Student: How does a binder grip a site made largely of strands, where backbone groups need hydrogen bonds and greasy side chains lie among charged ones? The target is a Terriglobia protein resembling the cell shape protein CcmA.

Target sequence: MWNKRNDEPAAPGPRVEPMRTPTPTPTQMPPTTPAAVKSGPKQTATIGPSMTIKGEIRAREELLVDGEVEGLLESQALLTVGPNGKVRANIKAREVVIYGSVRGNVEVTEKIAIREQGSLIGDIKSAGISIDDGAYFKGSIDIMRPEPKVTTKPVVSEAKVG

Starting minibinder: GKEEAIEQVKNLIDLAKSLPGKARLRMYFKGNNFIIELISEEGLEINVVEEVESVEEVKRALKENGLLDASGDNYEIIFEDENQ

Here is the predicted structure of the unmutated complex.
Amino acid sequence: MWNKRNDEPAAPGPRVEPMRTPTPTPTQMPPTTPAAVKSGPKQTATIGPSMTIKGEIRAREELLVDGEVEGLLESQALLTVGPNGKVRANIKAREVVIYGSVRGNVEVTEKIAIREQGSLIGDIKSAGISIDDGAYFKGSIDIMRPEPKVTTKPVVSEAKVG
Amino acid sequence: GKEEAIEQVKNLIDLAKSLPGKARLRMYFKGNNFIIELISEEGLEINVVEEVESVEEVKRALKENGLLDASGDNYEIIFEDENQ
């Protein structure tokens, strides 16, 4: 589209084409998001089933992965791998729930749950783990529960990294 | 390399098209690393780093594939040419 400046918006007059000129757009388009009154809805980040992403993915809130991901996957909250999810990544999150397939190491600060039909191949570091009937897991589990000893021992800070 | 870089740009554009909110896709070079950053209104951040052998070849490939001008209604593409 090249004539946006020299376009003759004046010449054709606006009632012309089905496609309208590149309106001088007195304003249109963003009549505004409707909802001024509703205190801003919050949406969960979602990677849909037809997507394939290779890289580092980080979400500040809950994250649902229902597509294919390779690399690194982080969430500061709940990370859910949906039934169509195929993750080949190292995962770090507060909580993880797996309905689909995961291959890689998973480190969570609270708990991981592998639901029926879920599959995880790799090592788990977690404070708690739940594996539903029918789930598949192959790898090692390292349960971390430093809470009971309120000590000042300067332990590894990796648990705090990320 | 160059082929992987182009493939990931196409993948992230497809992701951006499918997002319900707005997204921004930033591309730039840092040395011989091609960096693609997708940031969405929902707080999703994706960082792809692809080592490339020739910055100029990747720039040319991006242009030839129409990827520098592929912005859409719900996403914006920003290419920052920092290096030569």
């Amino acid at each position: 589209m090249w004539n946006k400046r020299n376009d003759e918006p004046a010449a054709p007059g606006p009632r012309v084409e089905p496609m309208r000129t590149p309106t001088p757009t007195p304003t249109q388009m963003p009549p505004t998001t409707p909802a001024a009154v509703k205190s801003g809805p919050k949406q969960t980040a979602t990677i849909g089933p037809s997507m394939t992403i290779k890289g580092e993915i980080r979400a500040r809130e809950e994250l649902l992965v229902d597509g294919e991901v390779e690399g690194l996957l982080e969430s500061q909250a709940l990370l859910t791998v949906g039934p169509n999810g195929k993750v080949r990544a190292n995962i770090k999150a507060r909580e993880v729930v797996i309905y689909g397939s995961v291959r890689g190491n998973v480190e969570v600060t609270e708990k991981i749950a592998i639901r029926e039909q879920g599959s995880l191949i790799g090592d788990i570091k977690s404070a708690g783990i739940s594996i539903d009937d029918g789930a598949y897991f192959k790898g090692s589990i390292d349960i971390m529960r430093p809470e009971p000893k309120v000590t000042t021992k300067p332990v590894v800070s990796e648990a705090k990294v990320g | 390399g160059k082929e992987e870089a182009i493939e990931q740009v196409k993948n992230l554009i497809d992701l951006a098209k499918s997002l319900p909110g707005k997204a921004r896709l930033r591309m730039y070079f840092k040395g011989n690393n091609f960096i693609i950053e997708l940031i969405s209104e929902e707080g999703l951040e994706i960082n792809v780093v692809e080592e490339v052998e020739s910055v100029e070849e990747v720039k040319r490939a991006l242009k030839e594939n129409g990827l520098l001008d592929a912005s859409g209604d719900n996403y914006e593409i920003i290419f920052e040419d920092e290096n030569q």

Tutor: At the outset, binder Glu45 and Asn47 in strand 3 pair backbones with target Arg58 and Glu56, while helix 1 lies against target Met51, Ile53 and Lys54. Every structure and outcome here is computed rather than measured. Each step mutates the best binder so far, called the reference.

Student: What does L44K do in strand 3?

Tutor: Predicted affinity falls sharply. Leucine rests against target Ala45, whereas the lysine variant has no reliable placement. Putting a charge against a nonpolar patch is probably costly.

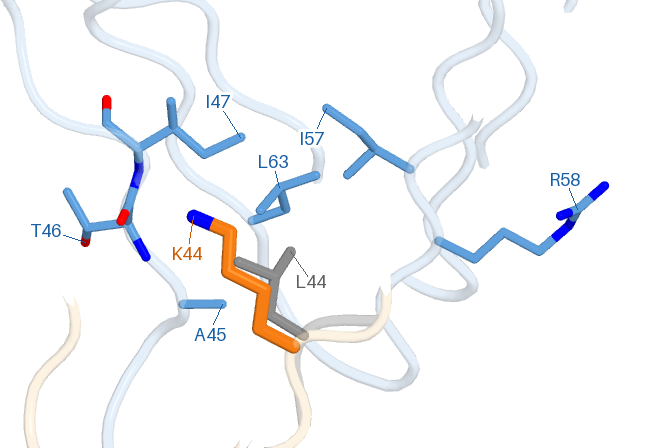
L44K overlaid on the earlier pose near target Ala45, Ile57 and Leu63, with the old side chain gray, the new orange and target residues blue. Dashes in these pictures mark polar contacts in a single prediction; the text counts only contacts that most of the models share.

Student: And I46F, further along that strand?

Tutor: Predicted affinity is lower. Isoleucine meets target Ile53 and Ile57; phenylalanine keeps both and reaches Ile47 too. Despite the extra contact, a flat ring may fit less comfortably than a branched chain.

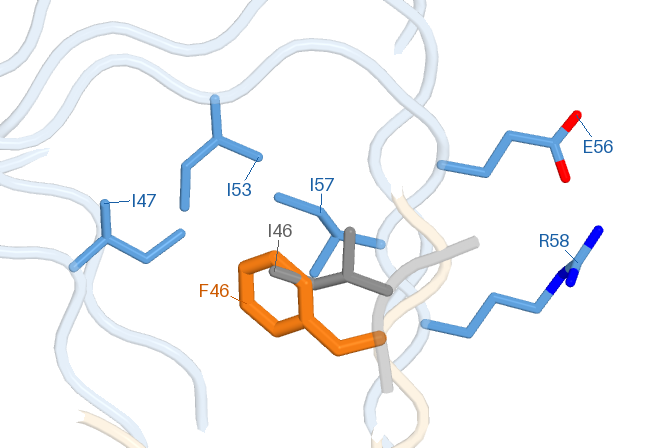
I46F beside target Ile47, Ile53 and Ile57.

Student: How about L44M?

Tutor: Predicted affinity hardly moves, so leucine stays. Methionine preserves the contact with target Ala45, suggesting that another flexible, nonpolar side chain can serve here.

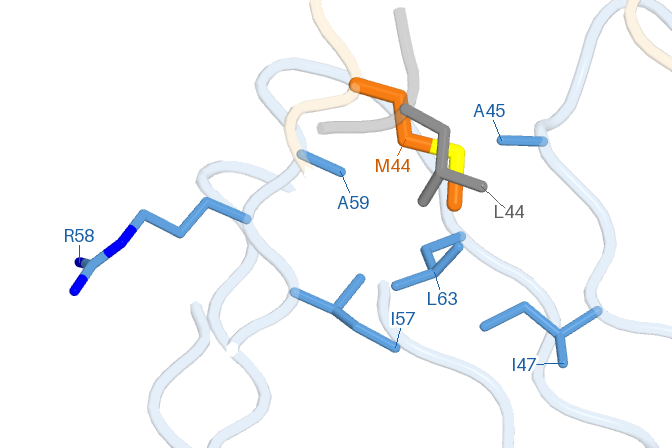
L44M near target Ala45, Ala59 and Leu63.

Student: What happens with I46Y?

Tutor: There is a large fall in predicted affinity. Isoleucine's packing against target Ile53 and Ile57 gives way to an uncertain binding mode. Tyrosine may share phenylalanine's shape problem while also pushing a hydroxyl into greasy surroundings.

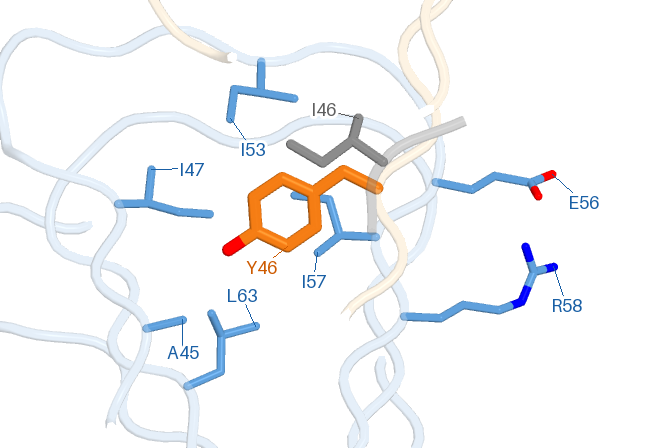
I46Y among target Ile47, Ile53 and Ile57.

Student: What about P20R, in a loop?

Tutor: Predicted affinity rises, making this the reference. Both residues only graze target Gln43. Elsewhere, binder Gln8 gains a hydrogen bond to the backbone of target Thr52, and binder Asn11 meets target Met51, although binder Glu42 approaches the like-charged target Glu61. Replacing rigid proline may let the helix settle differently.

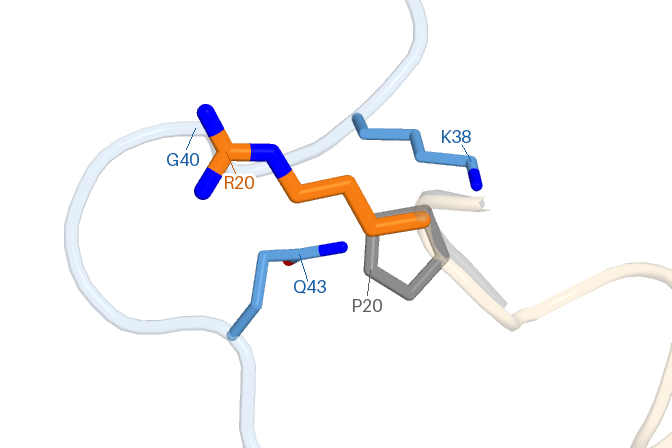
P20R near target Lys38, Gly40 and Gln43, with the old binder overlaid on the new pose.

Student: With Arg20 in place, what does N47A do in strand 3?

Tutor: Predicted affinity is far lower, and no dependable complex emerges. Asparagine pairs with target Glu56 through its backbone, which alanine also has, so that contact doesn't explain the loss.

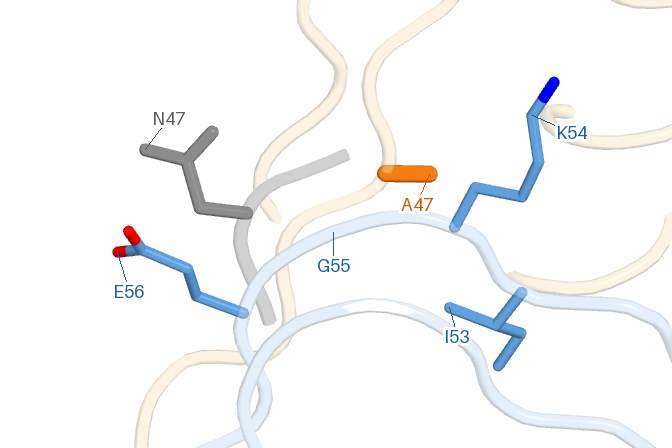
N47A overlaid on the earlier pose beside target Lys54, Gly55 and Glu56.

Student: And Q8L, in helix 1?

Tutor: It lowers predicted affinity. Glutamine's amide bonds to the backbone of target Thr52, while leucine merely brushes that residue, apparently offering little in exchange.

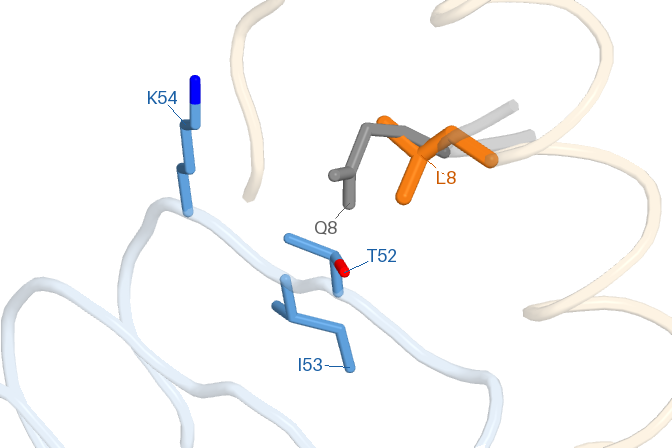
Q8L facing target Thr52, Ile53 and Lys54.

Student: How does the loop pair R20K/E42Y fare?

Tutor: Predicted affinity is about the same, and neither mutation is kept. Lysine, like arginine, skims target Gln43. Tyrosine removes the negative charge near target Glu61 and leans on target Gln43, yet the pair brings no net benefit.

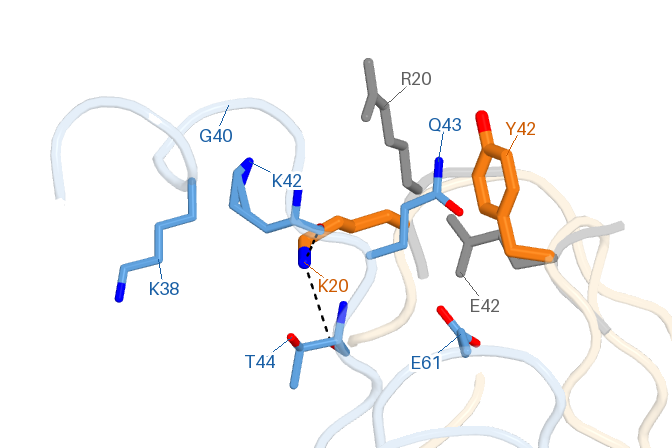
R20K/E42Y near target Lys42, Gln43 and Glu61.

Student: What follows from L15P, in helix 1?

Tutor: Predicted affinity falls steeply. The reference leucine lightly touches target Thr46, Ile47 and Met51; with proline, the binder cannot be placed with confidence. Proline lacks the backbone NH that a helix uses, so it probably distorts this one.

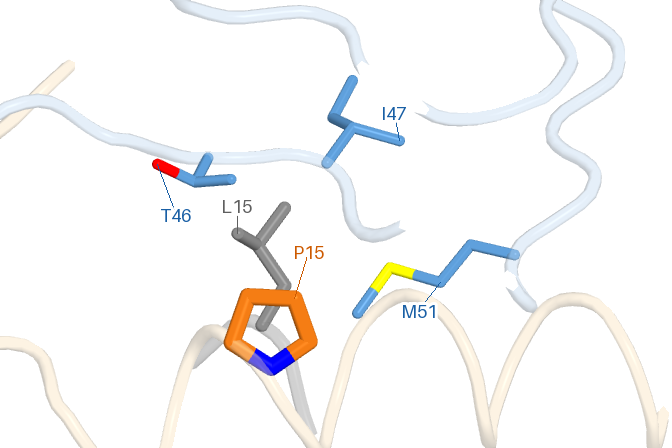
L15P overlaid on the earlier pose by target Thr46, Ile47 and Met51.

Student: What about Q8F?

Tutor: Predicted affinity holds roughly level, and glutamine stays. The bond to the backbone of target Thr52 disappears, but the ring lies against target Thr52 and Lys54. That packing may compensate in a way leucine's slight contact cannot.

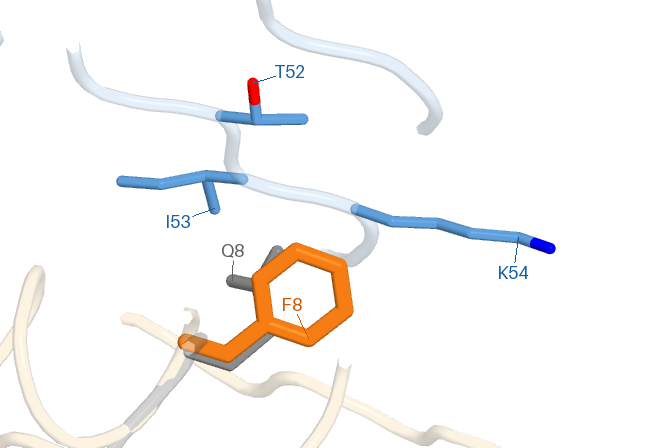
Q8F beside target Thr52, Ile53 and Lys54.

Student: And N11S/F34L, in helix 1 and strand 2?

Tutor: Predicted affinity is higher, and both mutations join the reference. Serine, like asparagine, touches target Met51 and bonds to the backbone of target Thr52. Binder position 34 has no consistent target contact before or after. A smaller polar residue might sit more snugly, or the binder's own packing might improve, but neither mutation can be credited alone.

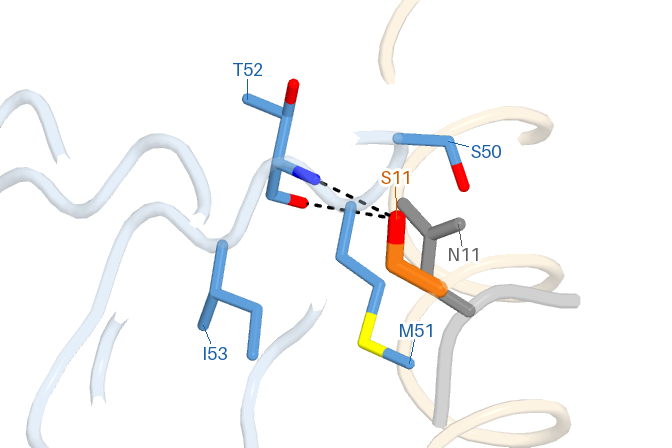
N11S alongside target Ser50, Met51 and Thr52.

Student: What does E7R do in helix 1?

Tutor: It leaves predicted affinity essentially unchanged and is not adopted. Glutamate hydrogen-bonds to target Thr52, whereas arginine rests against it. With an uncharged partner, the sign of the charge seems to matter little.

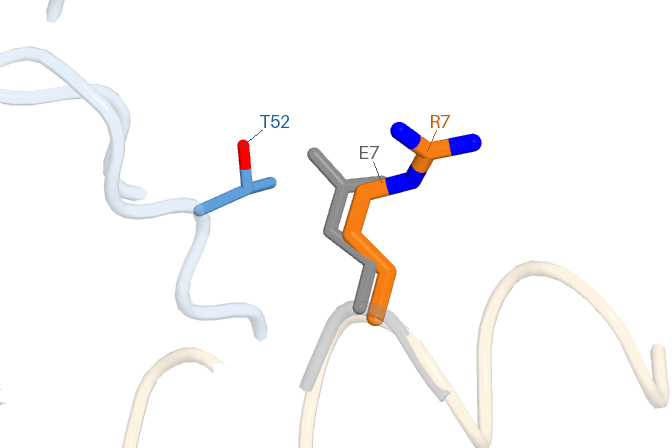
E7R next to target Thr52.

Student: How does L15W turn out?

Tutor: Predicted affinity is much lower. Leucine now sits against target Ile47 and Met51. Tryptophan also reaches target Ala45, Thr46, Ile53, Ile57 and Leu63, and bonds to Thr46's backbone. Binder Leu44 gains contact with target Ala45, but binder Ile46 loses target Ile53. The bulky ring may be wedging apart packing that already fits.

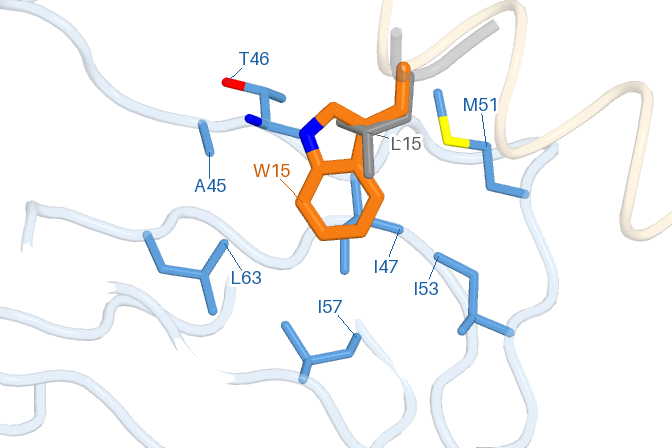
L15W amid target Thr46, Ile47, Met51, Ile53 and Ile57.

Student: What about Q8M/L44V?

Tutor: Predicted affinity falls a long way. Methionine retains glutamine's packing against target Ile53 and Lys54 but loses its bonds to the backbone of target Thr52 and Lys54. Leucine now nestles against target Ala59, while the shorter valine only grazes target Ala45, Arg58 and Ala59. Either loss, or both, could be responsible.

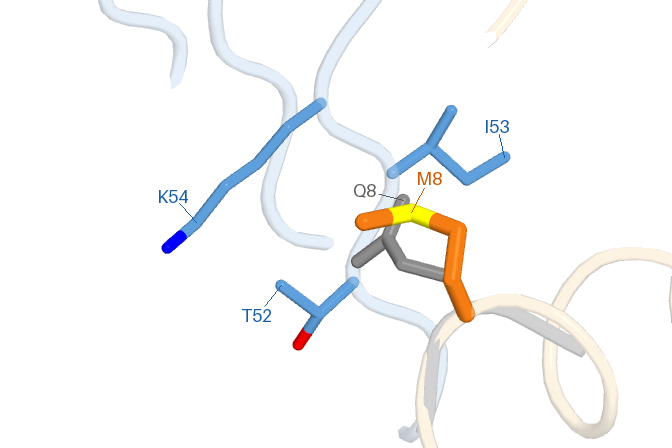
Q8M facing target Thr52, Ile53 and Lys54.

Student: And E7R/V55R, one in each of helices 1 and 2?

Tutor: Little changes in predicted affinity, so the reference stands. Binder Arg7 again trades a hydrogen bond for packing at target Thr52, and binder Glu4 gains contact with target Lys54. Neither residue at binder position 55 steadily engages the target.

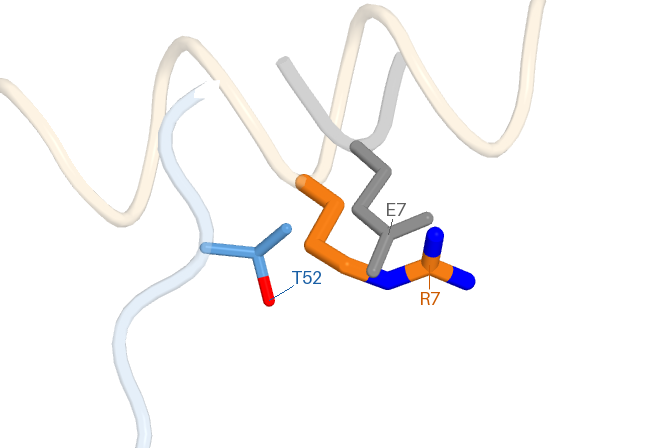
E7R with target Thr52.

Student: What does Q8V/L44K give?

Tutor: A far lower predicted affinity, with no trustworthy binding mode. Valine cannot make glutamine's bonds to the backbone of target Thr52 and Lys54, and lysine brings charge to where leucine meets target Ala59. L44K alone is very damaging in the starting binder, so it may suffice here; valine's share is unknown.

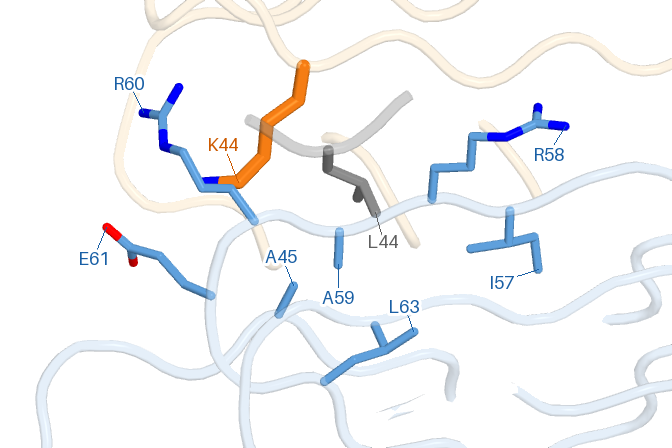
L44K near target Ala45, Ala59 and Leu63.

Student: Which design comes out best?

Tutor: The one carrying N11S/P20R/F34L, with a confidently modelled interface and a predicted affinity far higher than at the start.

Final sequence: GKEEAIEQVKSLIDLAKSLRGKARLRMYFKGNNLIIELISEEGLEINVVEEVESVEEVKRALKENGLLDASGDNYEIIFEDENQ

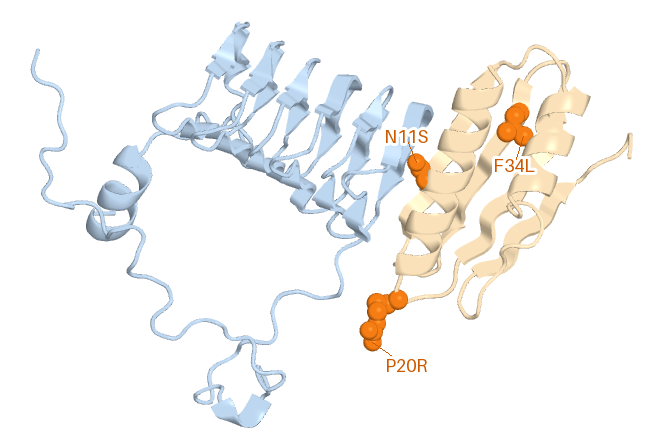
The final complex, with the target pale blue, the binder pale orange and the side chains changed by N11S/P20R/F34L as orange spheres.

Student: So what does this target want from a binder?

Tutor: The predictions favor a paired strand backed by compact hydrophobic packing. Binder Gly43, Glu45 and Asn47 pair backbones with target Arg60, Arg58 and Glu56. On the binder, they favor isoleucine at 46, leucine or methionine at 44 and leucine at 15, covering the target's isoleucines, methionine and alanines.

Binder Gln8 and Ser11 supply hydrogen bonds to the target backbone, though phenylalanine at 8 does about as well in an earlier reference. Arginine is preferred to proline at 20, while Ser11 and Leu34 are supported only as a pair, and position 7 accepts either charge. The predictions argue against lysine at 44, aromatic rings at 46, proline or tryptophan at 15, leucine at 8 and alanine at 47. Fit appears to matter more than reaching additional target residues.